# Fitting a nanobody to a Fusarium Nudix hydrolase domain-containing protein

A glutamate on one helix of the target offered its charged side chain to the nanobody, with hydrophobic residues and stretches of loop nearby. The target was a Nudix hydrolase domain-containing protein from Fusarium, and the sequence may represent just one domain.

Target sequence: MSTEPPKPLVGVSALLFNSDGKILTGNRIGSHGAGTIQVPGGHLNFREHPFACAERETLEETGLNVRAIMQVTTTNDVFEESNKHYITIFVLCELVDENDQPQTLEPKKCEGWNWKPWDYLVNINSIASGEQGEKLFLPLVNLLEQGTSPEDLKIKEKTGHSLPKQAGWKIYIMPALMMSVMAISRLMADSLWTGRRT

Starting nanobody (VHH): QVQLVESGGGLVQAGGSLRLSCTASGRIFSIGNMAWFRQAPGKEREFLATVYFSNGKPYYMDSVKGRFTISRDKGKNTVYLQMDSLKPEDTAVYYCTASDKYRPYTDYWGQGTQVTVSS

Co-folded model of the target and the binder:
């Protein structure tokens, strides 16, 4: 007789796009969802903001310094085979230095990191089960099934920028709390996550 | 059980058009996407296009982009494939698939409908 049912955990996944509009992906190993294509991410720590988590996990796993920009959506991810349950928070990220290349810093958890077009993810997700090919990590399946796409995030491929210039950023932060100044954006994001400062 | 029934296949002259439809019925509670594949004799099955049911957003492979249009009717659990400017190389059995949002990695397949494009 179980005394209490297990509770869902919270994960954070980084949607990291480079200047060519490609997303960083890698082959997951060593845990639930092993053998699937993932993005950088991990557990949300106690009292940690999801933006900080996305940046920390990306740095730990790939060596890349990234800037969290916005929370995109959440998914409800029930891993039946491993009896795990996560709420996954997807955070849009960009490289601090566009010339940085990923490293495989946690080789027991990921086989390597590669820049892929978004269409690569859609193609994998549209092919029936992994019996004949690659499979996406479950949170990515659920992200795609919501119809999420780079156009909704205003990501430009190849010749565009990951984000609009400074003036365009102010448009993204139509409420004063979403101003394009990074220090202000981080302060406001921290306030929203950790509650009010009253 | 979940059943997918394709219809609208047949014989058509090159340059012509066909509209395929596929309806999912049975114990599927919430469709994630519905997609079309085809298989010509002696060739491997080819993914063509998918549509996400939540927002109707389509995705196309380059081989059919611009000639084929995928759409859905969410209330009828139905996907359509409008095929224009058909070529003899489009001759194949066309299969419909559906994902189930509550059973990830489980895809359901129809029996297929024959499309034959004559020159």
């Amino acid at each position: 007789m179980s005394t209490e049912p297990p509770k869902p955990l919270v994960g954070v996944s980084a949607l990291l796009f480079n200047s060519d509009g490609k997303i960083l992906t890698g082959n997951r190993i060593g845990s639930h969802g092993a053998g699937t294509i993932q993005v950088p991410g991990g557990h949300l720590n106690f009292r940690e903001h999801p933006f900080a988590c996305a940046e920390r996990e990306t740095l730990e796993e790939t060596g890349l310094n990234v800037r969290a920009i916005m929370q995109v959506t959440t998914t409800n991810d029930v891993f039946e085979e491993s009896n795990k349950h996560y709420i996954t928070i997807f955070v849009l990220c960009e490289l601090v230095d566009e010339n940085d290349q990923p490293q495989t810093l946690e080789p027991k958890k990921c086989e390597g990191w590669n820049w892929k077009p978004w269409d690569y993810l859609v193609n994998i997700n549209s092919i029936a089960s992994g019996e004949q090919g690659e499979k996406l990590f479950l949170p990515l399946v659920n992200l795609l099934e919501q119809g999420t796409s780079p156009e909704d995030l205003k990501i430009k491929e190849k010749t565009g920028h990951s984000l609009p210039k400074q003036a365009g950023w102010k448009i993204y932060i139509m409420p004063a709390l979403m101003m394009s100044v990074m220090a202000i954006s981080r302060l406001m994001a921290d306030s929203l996550w950790t509650g009010r400062r009253t | 059980q979940v059943q997918l029934v394709e219809s609208g296949g047949g014989l058509v002259q090159a340059g012509g058009s066909l509209r395929l439809s596929c309806t999912a019925s049975g114990r599927i509670f919430s469709i994630g996407n519905m997609a079309w594949f085809r298989q010509a004799p002696g060739k491997e099955r080819e993914f063509l296009a998918t549509v996400y049911f939540s927002n109707g957003k389509p995705y196309y492979m380059d081989s059919v982009k611009g000639r084929f249009t995928i759409s859905r009717d969410k209330g009828k659990n139905t996907v359509y494939l409008q095929m224009d400017s058909l070529k003899p190389e489009d001759t194949a059995v066309y299969y419909c698939t559906a994902s189930d949002k509550y059973r990830p990695y489980t895809d359901y397949w129809g029996q297929g409908t024959q499309v034959t494009v004559s020159s």

Every structure and every effect on binding described here came from computation, not experiment. Residues are numbered sequentially along each chain rather than by an antibody scheme.

In the starting model the glutamate, target E145, was hydrogen-bonded to binder N33 in CDR1 and S99 in CDR3. The binder's CDR2 lay along target L144 to G147, while its framework residues F37 and F47 covered target S126. Each variant was built from the best design so far, the incumbent, and compared with it. All replacements were in the binder.

1. The Y52W variant was predicted to be severely impaired in binding. In CDR2, Y52 had rested against target L144, E145 and G147, but with tryptophan there the nanobody could not be placed reliably. The larger ring probably did not fit so close to the end of the helix. The starting design remained the incumbent.

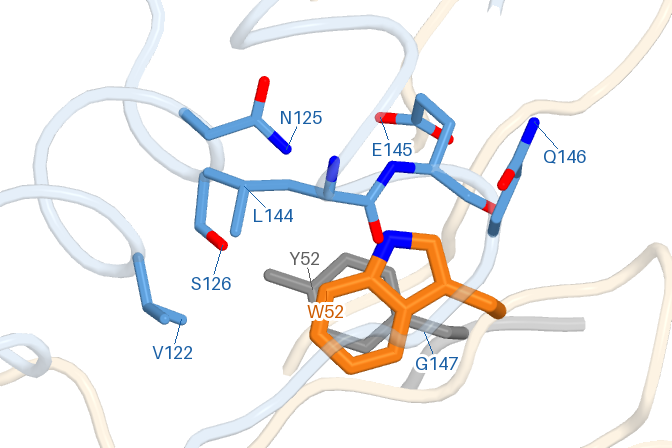
Y52W is shown beside target L144, E145, Q146 and G147, with the old side chain gray, the new one orange and target residues blue. In every panel, a dashed line is a polar contact in that particular model; the description keeps to bonds found in a majority of the models.

2. Once K101G was introduced, the modelled nanobody became neither appreciably tighter nor weaker as a binder. This CDR3 position made no lasting contact with the target as lysine or as glycine, so there was no direct interaction to lose. The replacement was not kept.

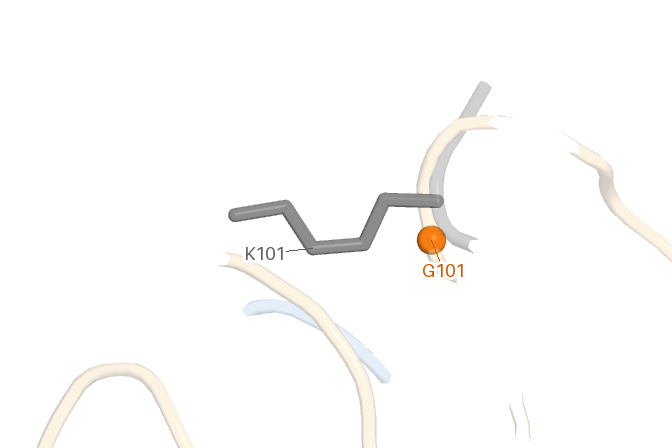
K101G is shown with no target residue near enough to draw.

3. By the model's reckoning, F53W/Y105G was a much weaker binder than the incumbent. F53 in CDR2 had no stable contact, whereas Y105 in CDR3 had nestled against target K135, L138 and V141 and hydrogen-bonded to the backbone of L136 and L138. The variant gave no dependable complex and was dropped. Loss of the tyrosine was the likelier cause, although the pair could not establish this.

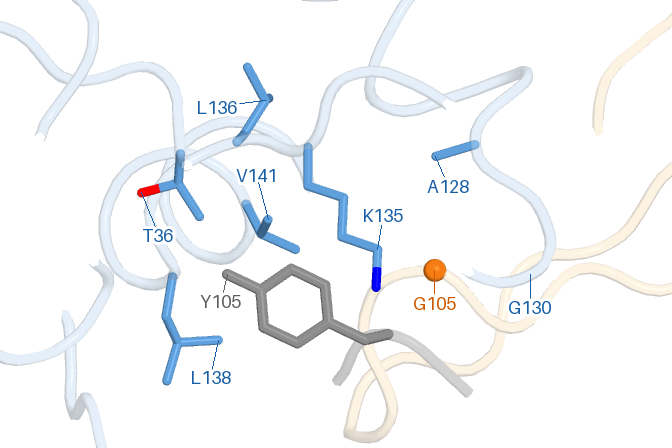
Y105G is shown among target K135, L136, L138 and V141.

4. With N33R/F53W made, the nanobody was expected to bind the target better. Binder N33 had hydrogen-bonded to target E145. Arginine formed a salt bridge with that glutamate, lay against both it and target N125, and hydrogen-bonded to the N125 backbone. W53, like the phenylalanine before it, found no regular partner. A long, positive side chain beside an acidic one was thus a plausible source of the gain, but neither replacement was tested alone. Both were carried forward in the new incumbent.

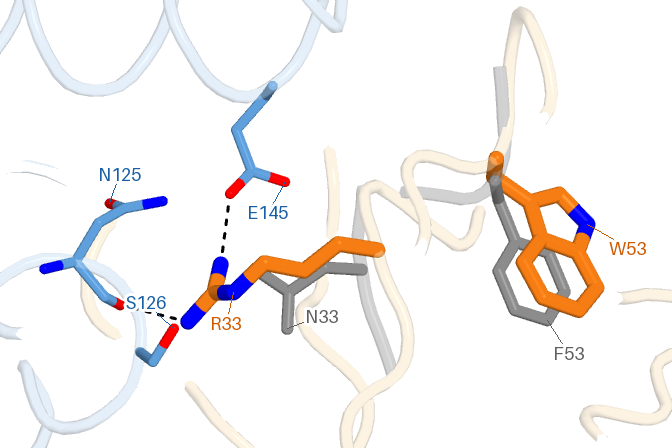
N33R/F53W is shown with target N125, S126 and E145.

5. The model estimated that Y52G diminished binding. Glycine gave up the tyrosine's packing against target L144, E145 and G147 and supplied no contact in return, which probably accounted for the decline. The incumbent kept Y52.

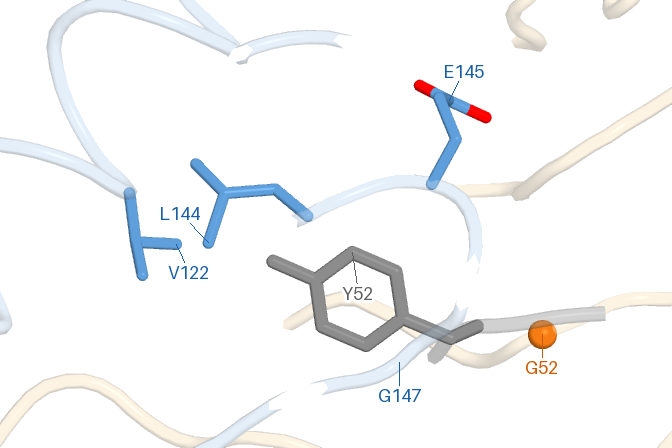
Y52G is shown beside target V122, L144, E145 and G147.

6. In predicted binding, the N55T variant was improved. The CDR2 asparagine had hydrogen-bonded to the backbone of target Q146 and G147, while threonine merely grazed Q146, so the local contacts did not explain the gain. Elsewhere, binder K57 acquired a hydrogen bond to the target G147 backbone, and binder Y105 and D107 settled against target A128 and I127, respectively, although binder R33 lost its packing with target N125. The benefit may have come from this wider adjustment. T55 joined the incumbent.

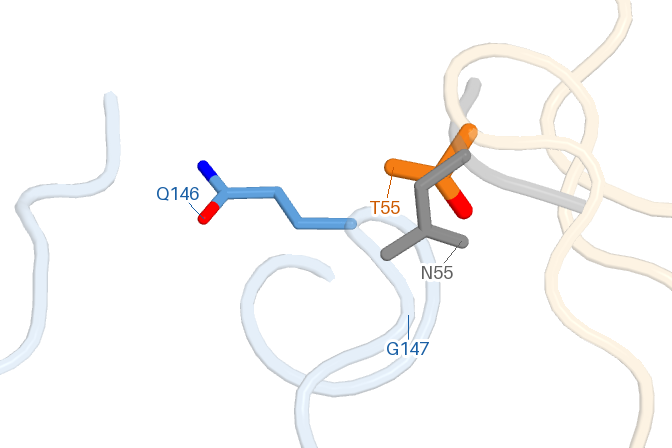
N55T is shown next to target Q146 and G147.

7. Once R33A/Y59D was introduced, the nanobody became a far weaker binder in the model, with no well-defined position on the target. Alanine could not preserve the salt bridge to target E145. In CDR2, Y59 had lain against target W118, D119 and V122 and hydrogen-bonded to D119, and aspartate would exchange that ring for a negative charge near another. Either replacement might have done the damage, and neither was kept.

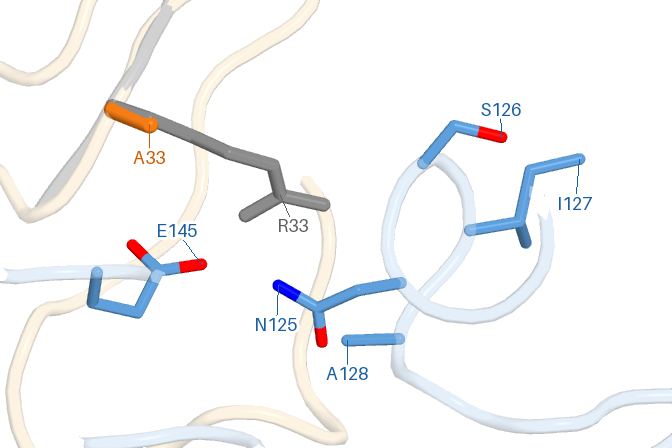
R33A is laid onto the earlier design's pose, near target N125, S126 and E145.

8. K101G, tried again on the current incumbent, was reckoned by the model to give a weaker binder. The position still had no persistent contact, but binder D107 lost its hydrogen bonds to target S129, and binder Y105 lost its packing against target L138. Binder R33 and K57 gained some packing. Glycine may have loosened CDR3 in a way that mattered more here than in the starting design. K101 stayed.

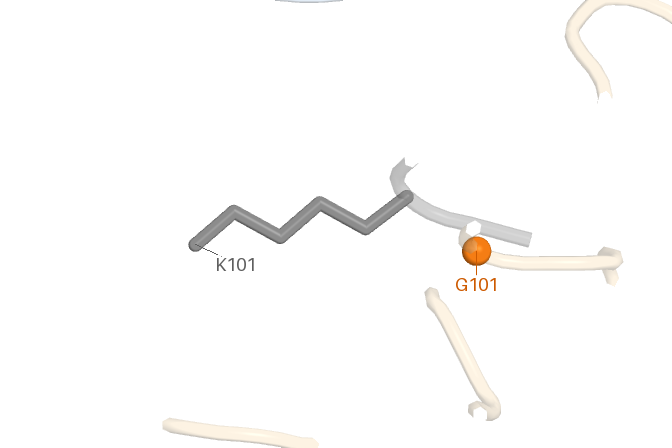
K101G is shown without target residues, none being within drawing range.

9. With R33N/Y105M made, the nanobody was expected to bind far worse. No credible complex emerged. The return to asparagine removed the charge facing target E145, and methionine, though hydrophobic, lacked the ring and hydroxyl that tyrosine had presented to the target around L136 and L138. The two effects could not be separated, and the incumbent stood.

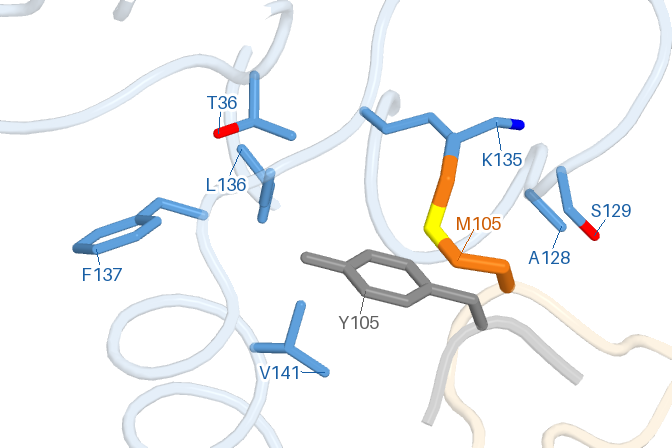
Y105M is shown among target A128, K135, L136, F137 and V141.

10. The model estimated that K57H/Y59R sharply diminished binding. K57 in CDR2 had formed a salt bridge with target D152 and hydrogen bonds with target S149 and the G147 backbone, but the variant had no trustworthy placement. Histidine, shorter and mostly neutral, was probably a poor substitute. Arginine at binder position 59 might have complemented target D119, yet it would not reproduce the ring's fit against W118 and V122. The pair was rejected with the blame unassigned.

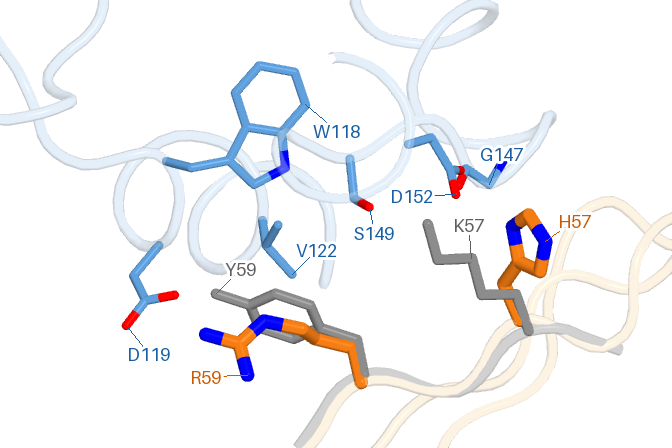
K57H/Y59R is laid onto the earlier design's pose, with target W118, D119, V122, G147, S149 and D152.

11. The computed binding of the Y52S variant was improved. In place of the tyrosine's packing along target L144, E145 and G147, serine hydrogen-bonded to the E145 backbone and touched Q146. Binder T55 gained a hydrogen bond to the target Q146 backbone, and binder Y59 reached target S149. Binder K57 traded its hydrogen bonds to target G147 and S149 for packing against G147. A small polar side chain apparently let CDR2 engage the target backbone, where tryptophan had been too bulky and glycine had offered no hydroxyl. This variant became the incumbent.

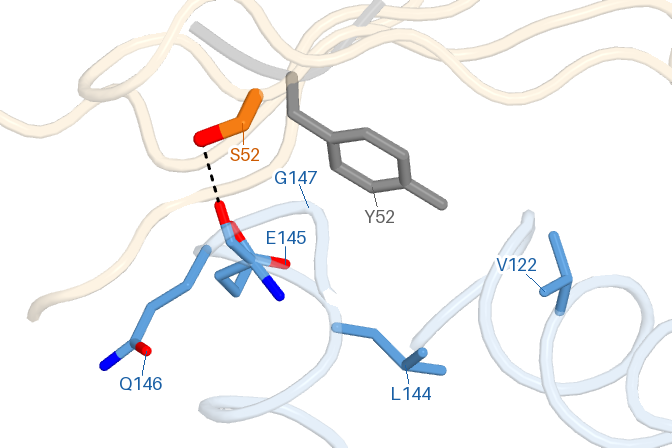
Y52S is shown beside target L144, E145, Q146 and G147.

12. Once S99R was introduced, the nanobody was predicted to become a much weaker binder. Serine had hydrogen-bonded to target E145, whereas arginine made a salt bridge with it and hydrogen bonds with target N125. Those were already the partners of binder R33, however, and binder S52 and T55 lost their bonds to the target backbone, though K57 regained one. A second arginine may have crowded the site and displaced CDR2, so that attractive local contacts came at a greater cost elsewhere. S99 was retained.

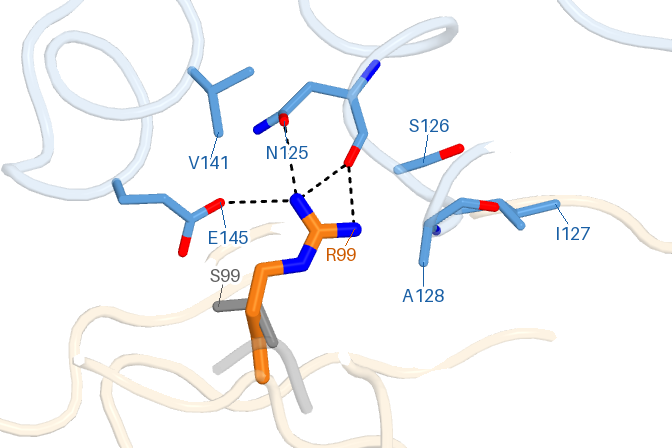
S99R is shown with target N125, S126, V141 and E145.

13. By the model's reckoning, R33Y/P104Y bound far more weakly than the incumbent. It adopted no convincing orientation and was discarded. Tyrosine could not replace the salt bridge from binder R33 to target E145, and the loss of P104, which had leaned on target L138, may have altered the shape of CDR3. Either or both could have been responsible.

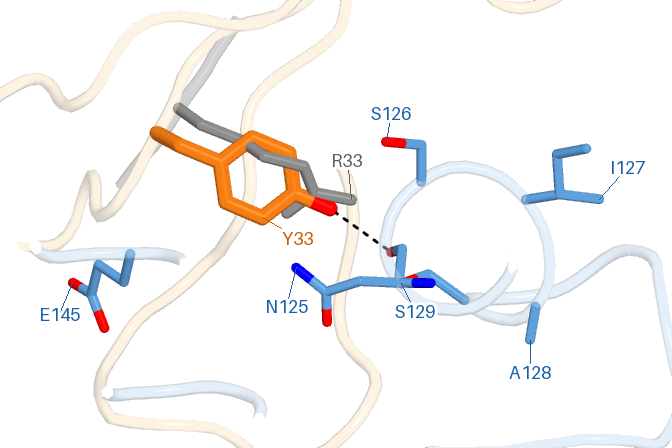
R33Y is shown near target N125, S126, I127 and E145.

14. With Y105G made alone, the nanobody was expected to bind much worse. The tyrosine had packed against target A128, K135 and V141 while hydrogen-bonding to the backbone of L136 and L138, and without it no reliable complex was found. This isolated the loss suspected in variant 3 and suggested that Y105 anchored CDR3. The incumbent was unchanged.

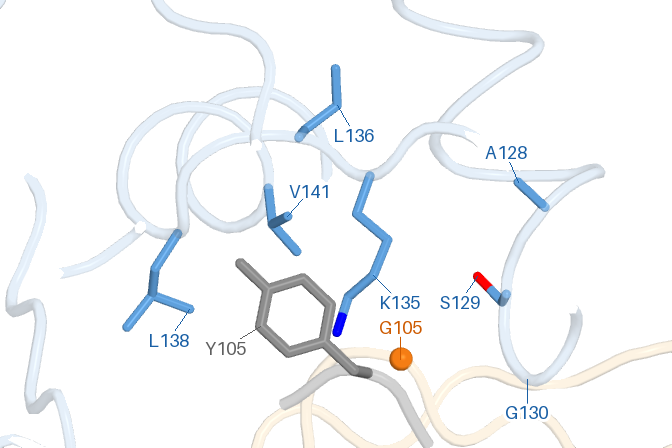
Y105G is shown among target A128, K135, L136, L138 and V141.

15. The model estimated that Y59I/D107E greatly diminished binding, and it left the nanobody's placement uncertain. Isoleucine lacked the ring and hydroxyl with which binder Y59 had met target W118 and D119. D107 in CDR3 had fitted against target I127 and A128, hydrogen-bonding to the A128 and S129 backbone and the S129 side chain. Glutamate kept the charge, but its extra length may have upset that geometry. Neither replacement was isolated, and neither was adopted.

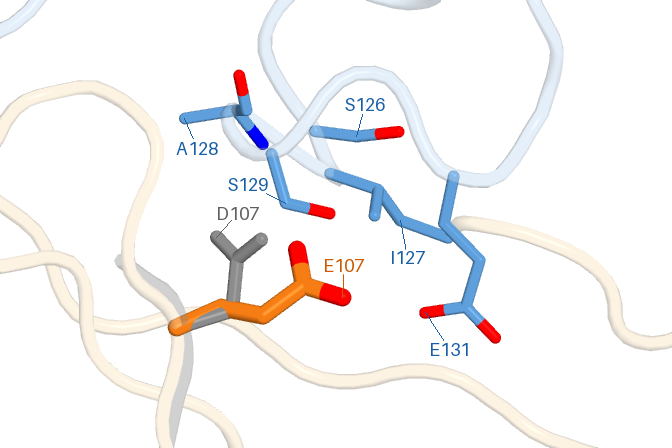
D107E is laid onto the earlier design's pose, beside target I127, A128, S129 and E131.

The best design overall was variant 11, which carried N33R/Y52S/F53W/N55T. It was predicted to bind far better than the starting nanobody, and its interface was modelled with confidence.

Final sequence: QVQLVESGGGLVQAGGSLRLSCTASGRIFSIGRMAWFRQAPGKEREFLATVSWSTGKPYYMDSVKGRFTISRDKGKNTVYLQMDSLKPEDTAVYYCTASDKYRPYTDYWGQGTQVTVSS

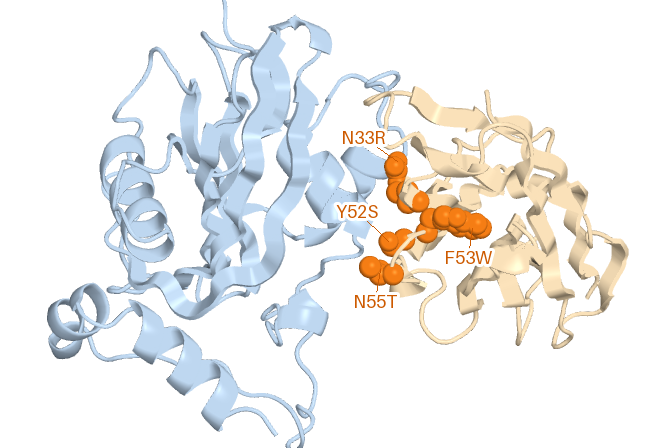
The whole final complex is shown with the target pale blue, the binder pale orange and the side chains that differ from the start as orange spheres.

The predictions favored a binder that met target E145 with a long, positive side chain at position 33 and a small hydrogen-bonding one at 99. In CDR2 they favored short hydroxyl-bearing residues at 52 and 55, which bonded to the target backbone at E145 and Q146. The clearest case for an aromatic anchor was binder Y105. The best design also kept K57 opposite target D152, Y59 over target W118, D119 and V122, P104 against target L138, and D107 along the target loop from I127 to S129, although these were replaced only in pairs. Its framework aromatics F37, F47 and W109 covered the target around S126 and I127 but were never varied, and W53 had no demonstrated role.

The predictions disfavored tryptophan or glycine at binder position 52, a second arginine at 99, and removal of the side chain at 105. They also advised caution with glycine at 101, since a loop residue that made no steady contact could still influence neighbors that did.